# Designing a minibinder against a Methylomonas TetR protein

The target is the transcriptional regulator TetR C-terminal Proteobacteria type domain-containing protein from Methylomonas.

Target sequence: MAYADEAIQLYRLIIAEQQHFPELGELIYRSGPEPLLRQMASYLAELSGRGILHVADLETSSRLFLDMLKGDQHFRCLLGLQTGLGETAKQRLISTVVAFFLKGHGYEA

Starting binder sequence: PGLFADPDDPESLRDAFRAMALYEFDANLEVLMRLEDKRGRLSPRSAEQLERIADAYDERADEYLEAFDAYVERYGDPDLDDPEELFDLFRERR

A model of the two together, with the target as the first chain:
């Protein structure tokens, strides 16, 4: 999860080095974020093709899902104002994001 | 994940999306590996910090294996396209 201390330290390191290592941004993005977004888009395409979800823009919806998991609390972690996200708070965030995302794309339980 | 949820079961679909939300660990681990490949381009302070970050990821590997085993027990084996890389990485770092 992006809120783990080691993940936060990794983000801080990348930000600190980007200015002196201009190629770093693309190298890092292709290594993790881009494959993850591709997996998400592929899954959404299948669910949309089966009529389970209604997804007008696969790329945008994929980004929105991942972006919602990194809200204000993630930014507070990066700034050192918050240390991590407790397991209960993490599960609540994931559950809220998932419910919002599914409802927003036409899924009704 | 490559494991398809039963779309007629709302819990199965929600759990599939929960699994996707947890896949950030695999993405961050790939980022860590690429930074290690380029550690000569990092400042000495950042290279030292990267080593501590890598140690922390190795310590957490057992937790991720336990979470994966719990997922498999509940939902069956996932498609090997995505989780297999995570498995291999955890095992090789032990």
């Amino acid at each position: 999860m992006a809120y783990a201390d080691e993940a936060i330290q990794l983000y801080r390191l990348i930000i600190a080095e980007q200015q002196h290592f201009p190629e770093l941004g693309e190298l890092i993005y292709r290594s993790g974020p881009e494959p993850l977004l591709r997996q998400m888009a592929s899954y959404l395409a299948e669910l949309s093709g089966r009529g389970i979800l209604h997804v007008a823009d696969l790329e945008t919806s994929s980004r929105l899902f991942l972006d919602m998991l990194k809200g204000d609390q993630h930014f507070r972690c990066l700034l050192g104002l918050q240390t991590g996200l407790g397991e209960t708070a993490k599960q609540r965030l994931i559950s809220t994001v998932v419910a919002f995302f599914l409802k927003g794309h036409g899924y009704e339980a | 994940p490559g494991l398809f949820a039963d779309p007629d079961d709302p819990e199965s679909l929600r759990d599939a999306f929960r699994a996707m939300a947890l896949y950030e660990f695999d993405a961050n681990l790939e980022v860590l590996m690429r930074l290690e490949d380029k550690r000569g381009r990092l400042s000495p302070r950042s290279a030292e910090q990267l080593e501590r970050i890598a140690d922390a990821y190795d310590e957490r590997a057992d937790e991720y294996l336990e979470a994966f085993d719990a997922y498999v027990e509940r939902y069956g084996d996932p498609d090997l396209d995505d989780p297999e890389e995570l498995f291999d990485l955890f095992r090789e770092r032990r």

All structures and binding outcomes described here are computed predictions rather than measurements.

Candidate 1. What do F17->R, V31->E and L42->G do to the starting binder, the first working design? F17 sits among target M40, Y43, F65 and V98, V31 touches target L10 and I28, and L42 meets target E17 and F21. Result: the candidate underperforms by a wide margin in silico. It has no reliable placement, plausibly because two charges enter hydrophobic patches while a loop loses its leucine.

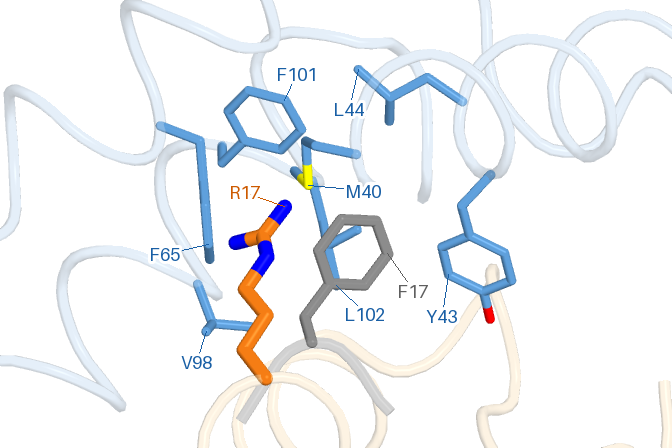
F17->R overlaid on the earlier pose near target M40, Y43 and F65, with the old side chain gray, the new one orange and target residues blue. The close-ups each come from a single predicted structure, whose polar contacts are dashed; a bond that most other predictions lack is treated as absent in the text.

Candidate 2. What about L42->N alone, changing the loop leucine that rests against target E17 and F21? Result: it underperforms in silico. The binder's position becomes uncertain, suggesting that a small polar amide cannot replace leucine against the target's aromatic ring.

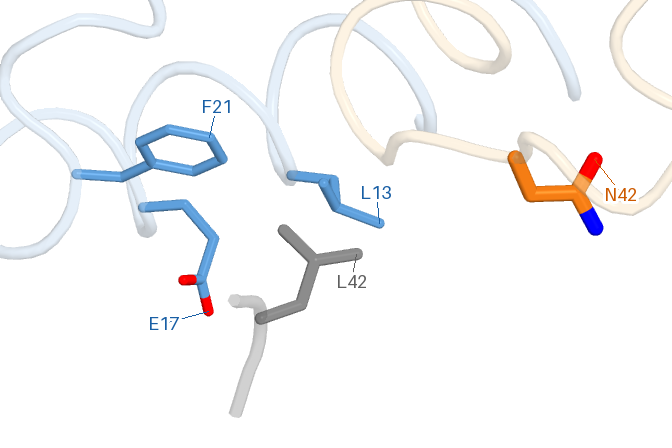
L42->N overlaid on the earlier pose near target L13, E17 and F21.

Candidate 3. How does R41->K fare with L42->G? Both original residues touch target F21, and R41 forms a salt bridge with target E23. Result: the pair underperforms in silico. Again no dependable pose emerges. Lysine keeps the charge, so the missing leucine is the likelier cause.

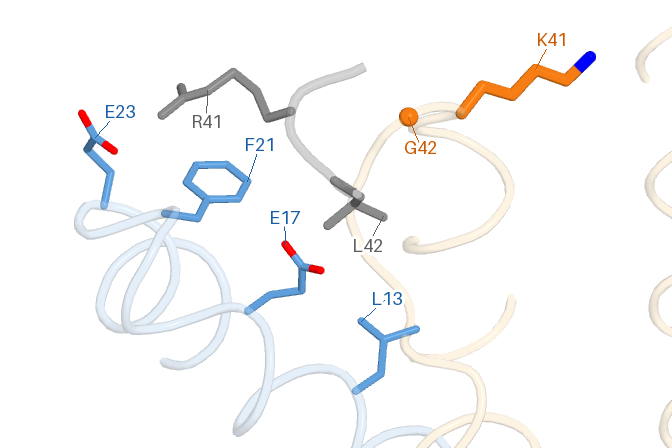
R41->K and L42->G overlaid on the earlier pose near target E17, F21 and E23.

Candidate 4. What follows from R34->P and K38->Q in the first helix? R34 grazes target L27 and S31, while K38 lies against target F21 and L27. Result: this candidate outperforms in silico and becomes the working design. P34 settles against target S31, and Q38 keeps lysine's partners. Proline usually strains a helix, and these contacts do not clearly explain the gain.

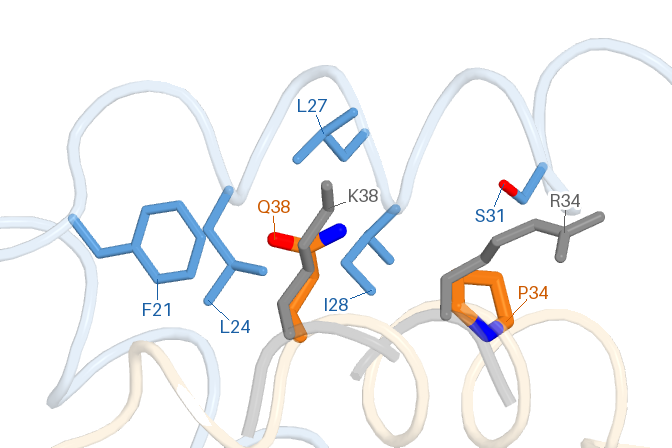
K38->Q and R34->P beside target F21, L27 and S31.

Candidate 5. What happens with F17->L, D26->N and V31->F? F17 fills the patch around target F65, D26 pairs with target K90, and V31 touches target L10 and I28. Result: the trio outperforms in silico and is carried forward. L17 keeps target F65, V98 and L102, N26 hydrogen-bonds to the target M1 backbone, and F31 adds target Y11, I14 and P33. The ring probably fills space that valine left empty, though no substitution is isolated.

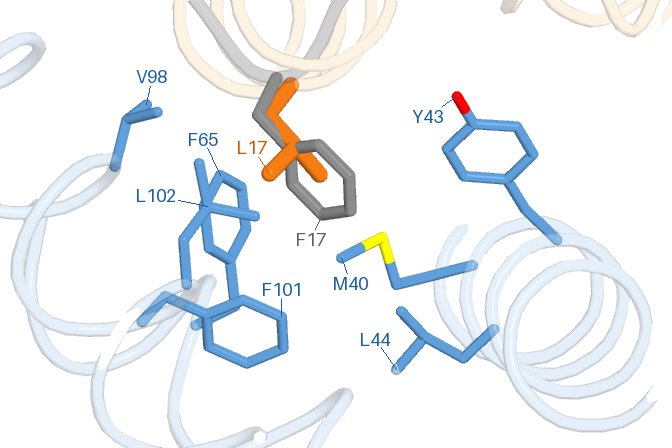
F17->L among target Y43, F65, V98 and L102.

Candidate 6. How do N28->H, F31->V and Y57->W compare? N28 hydrogen-bonds to the target A7 backbone, F31 occupies its broad hydrophobic patch, and Y57 touches target E6 and L10. Result: in silico, they underperform the working design. H28 loses that bond and meets target M1, V31 reaches only target L10 and I28, and W57 keeps only target E6. Any of these losses could contribute.

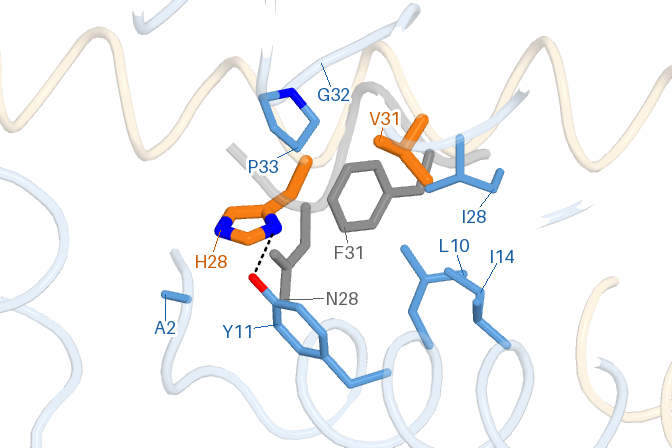
F31->V and N28->H near target L10, Y11, I14 and I28.

Candidate 7. What do R14->I and A16->E change? Early in the first helix, R14 touches target L102 and A16 touches target Y43. Result: performance is about level in silico, so the working design stays. I14 only brushes target V98 and L102, while E16 still meets target Y43, apparently adding little.

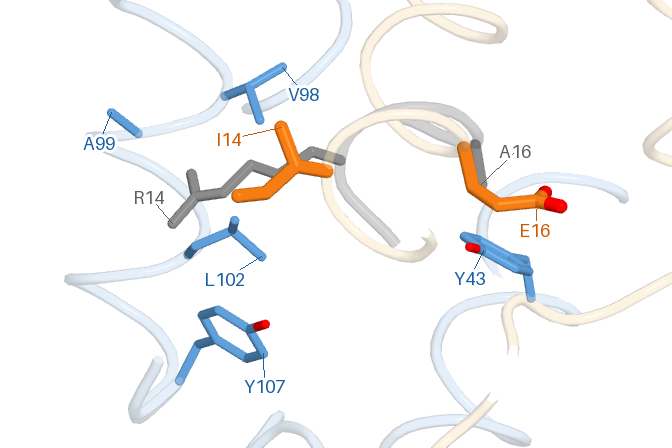
R14->I and A16->E near target Y43, V98 and L102.

Candidate 8. What does E30->S do alone? E30 makes a backbone hydrogen bond to target S31 and touches target G32. Result: serine outperforms glutamate in silico and joins the working design. It keeps the backbone bond and adds a side-chain bond to target S31, probably because its short hydroxyl suits such close quarters.

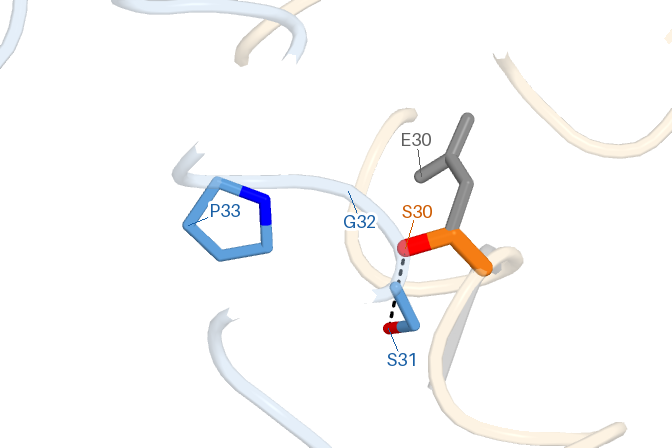
E30->S beside target S31, G32 and P33.

Candidate 9. Where do N26->G, F31->A and I53->R lead? N26 touches target M1, F31 sits in its hydrophobic patch, and I53, on the second helix, meets target E6, Q9 and L10. Result: the combination underperforms heavily in silico. G26 hardly reaches target M1, A31 retains only target I28, and R53 trades its packing for a salt bridge with target D5. Lost hydrophobic contact is the likely cost.

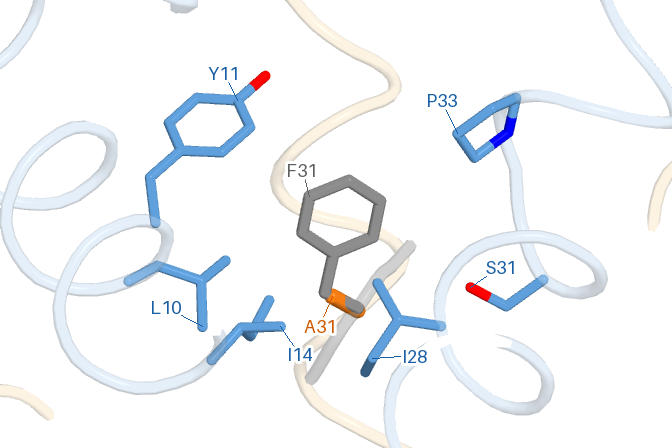
F31->A among target L10, Y11, I14 and I28.

Candidate 10. What about E24->A, Q38->Y and Q49->S? E24 forms a salt bridge with target K70 amid leucines, Q38 touches target F21 and L27, and Q49 hydrogen-bonds to target Q9. Result: this set underperforms in silico. Y38 shifts to target E23 and L27, while A24 and S49 lose those polar links, probably because they are too short.

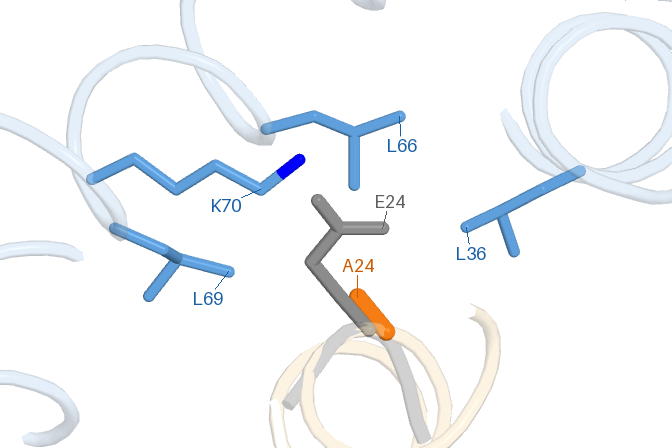
E24->A near target L36, L66, L69 and K70.

Candidate 11. How do L22->Y, F31->S and L42->F fare? L22 touches target I94, F31 spans the patch around target Y11, and L42 meets target E17 and F21. Result: in silico, the candidate underperforms by a large margin. Y22 and F42 keep their partners, with F42 adding target L24, but S31 holds only target I28. That makes the lost ring the leading suspect.

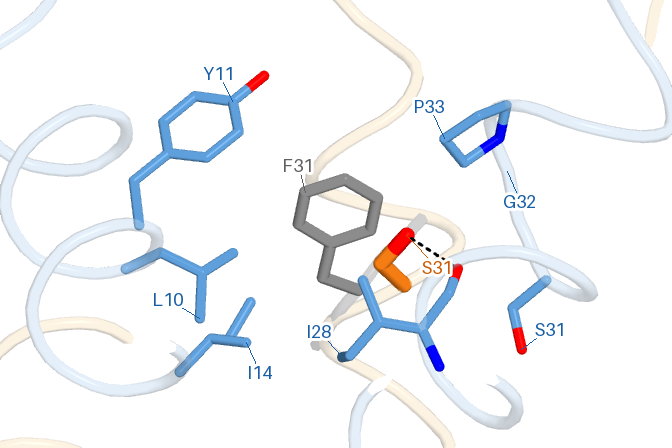
F31->S among target L10, Y11, I28 and P33.

Candidate 12. What comes of F25->L and Q38->N? F25 touches target Y3, L69, L85, K90 and I94, and Q38 meets target F21 and L27. Result: the pair outperforms in silico and is kept. L25 preserves a backbone hydrogen bond with target A2 but releases target L69 and L85, and N38 touches only target F21. Smaller side chains may seat the helix more comfortably, although the contacts leave the reason open.

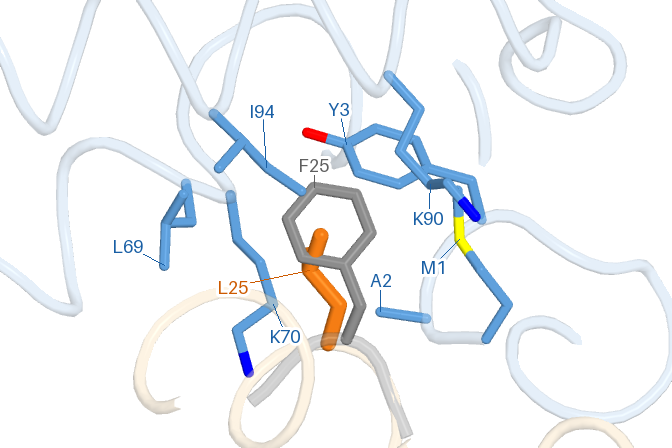
F25->L near target A2, Y3, K90 and I94.

Candidate 13. What if L17->F accompanies Y57->W? L17 touches target Y43, F65, V98 and L102, and Y57 lies against target E6, A7 and L10. Result: together they underperform in silico. F17 reaches more target residues, but W57 makes no lasting contact. Tryptophan may be too bulky here, and the extra packing at binder position 17 does not rescue the pair.

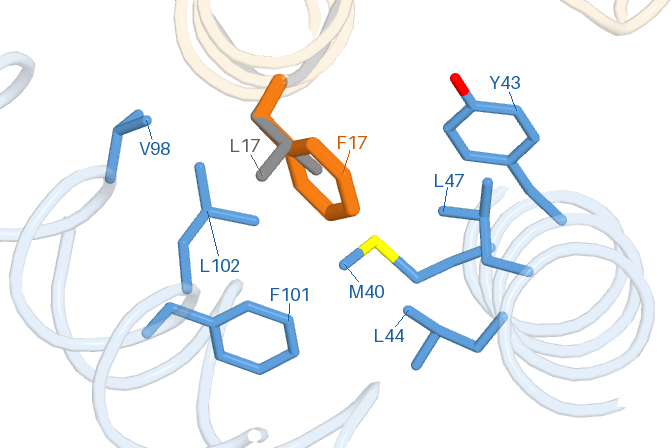
L17->F among target M40, Y43, L44 and F101.

Candidate 14. What is the effect of L3->N and N38->L? L3, in the opening loop, skims target Q39 and Y43, while N38 touches target F21. Result: the candidate underperforms in silico. N3 has no stable partner, L38 still meets target F21, and binder P34 loses target L27. These small shifts offer no clear explanation.

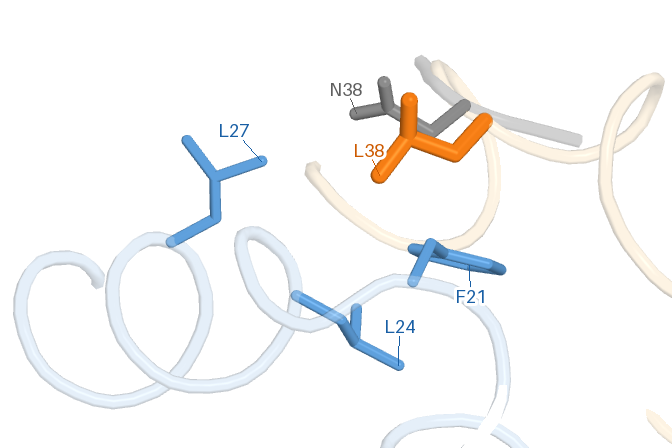
N38->L beside target F21, L24 and L27.

Candidate 15. How do L25->I and Y57->F perform? L25 touches target Y3, K90 and I94, and Y57 touches target E6, A7 and L10. Result: they underperform severely in silico. I25 exchanges target Y3 for M1, and F57 keeps the same partners. Isoleucine's branching near the helix backbone or the missing tyrosine hydroxyl may matter, but the contacts do not explain so large a drop.

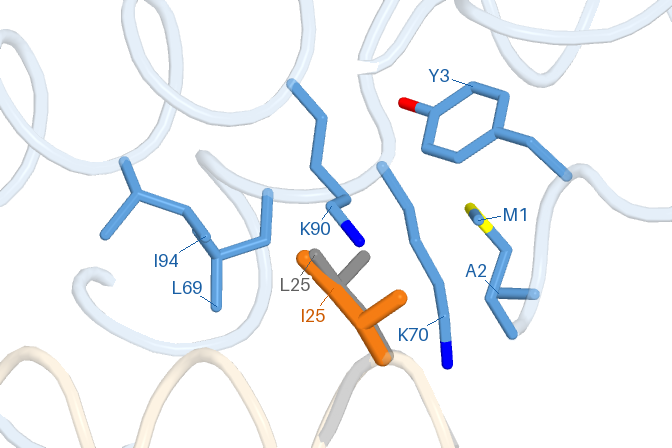
L25->I near target M1, Y3, K90 and I94.

Candidate 16. What do L13->E, L17->M and L25->V bring? L13 and L17 both touch target Y43 and L102, while L25 meets target Y3, K90 and I94. Result: in silico, the trio underperforms. E13 gains a salt bridge with target R50 but loses target Y43 and L102, M17 reaches target M40 and F101, and V25 retains only its backbone bond. Lost leucine packing probably outweighs the additions.

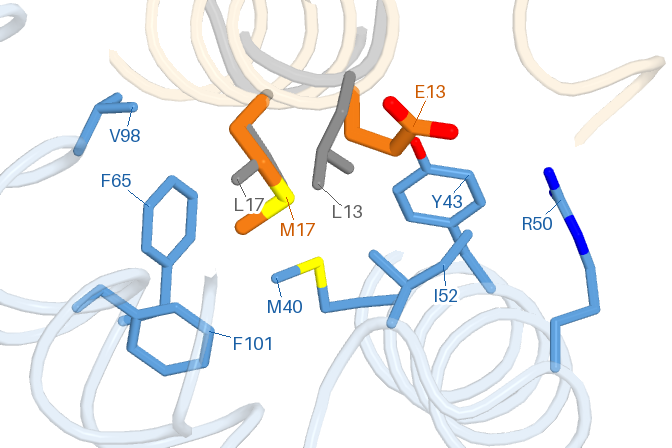
L17->M and L13->E near target M40, Y43, R50 and F65.

Candidate 17. What about R18->Q with Y71->N? R18 touches target I94, and Y71, on the second helix, rests on target L36 and Q39. Result: this pair underperforms in silico. Q18 keeps its partner while N71 loses steady contact, suggesting that tyrosine's reach is useful.

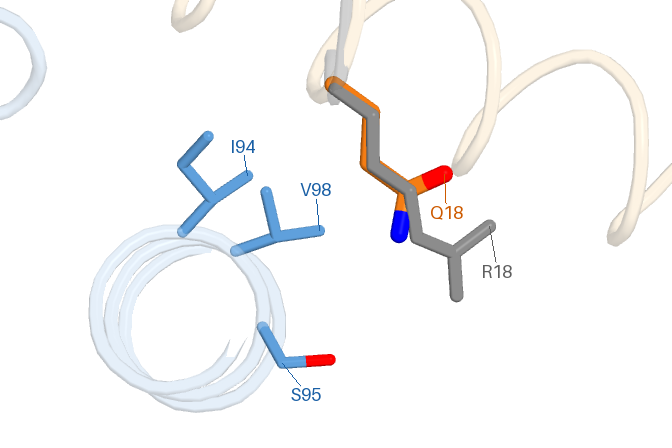
R18->Q beside target I94, S95 and V98.

Candidate 18. What does Y57->H do alone, replacing the ring against target E6, A7 and L10? Result: it roughly matches the working design in silico and is not adopted. H57 still touches target E6 and L10, so a smaller polar ring appears adequate.

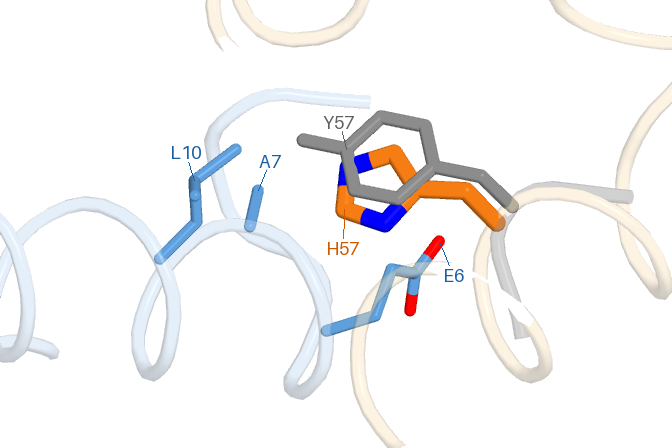
Y57->H beside target E6, A7 and L10.

The best design overall is candidate 12, which far outperforms the start in silico. It carries F17->L, F25->L, D26->N, E30->S, V31->F, R34->P and K38->N.

Final binder sequence: PGLFADPDDPESLRDALRAMALYELNANLSFLMPLEDNRGRLSPRSAEQLERIADAYDERADEYLEAFDAYVERYGDPDLDDPEELFDLFRERR

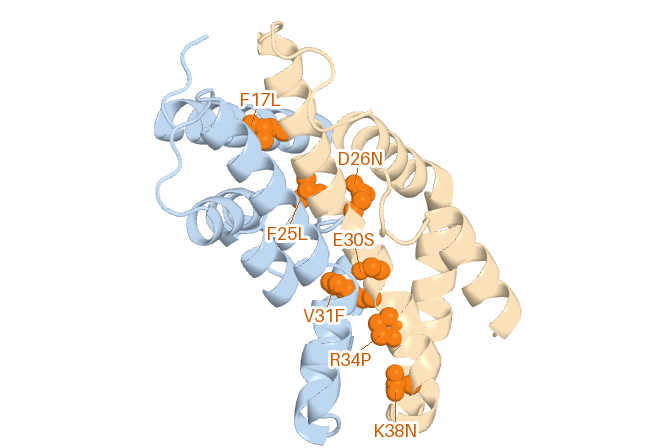
The final complex, with the target pale blue, the binder pale orange and side chains that differ from the start as orange spheres.

What does this target want from a binder? The predictions favor a first helix whose hydrophobic side chains are sized to each patch: phenylalanine at binder position 31 against target L10, Y11, I14 and I28, leucines at 13 and 17 near target Y43 and L102, and leucine at 25 near target Y3 and I94. These preferences come from combined substitutions, as does the support for binder E24 beside target K70, for N26, P34 and N38, and for I53 and Y71 on the binder's second helix.

Single substitutions give firmer predicted preferences: serine over glutamate at binder position 30 beside target S31, leucine over asparagine at 42 against target F21, and either tyrosine or histidine at 57. The predictions disfavor designs that shrink binder F31, put glycine at 42, isoleucine or valine at 25 or tryptophan at 57, or trade hydrophobic packing for new charges.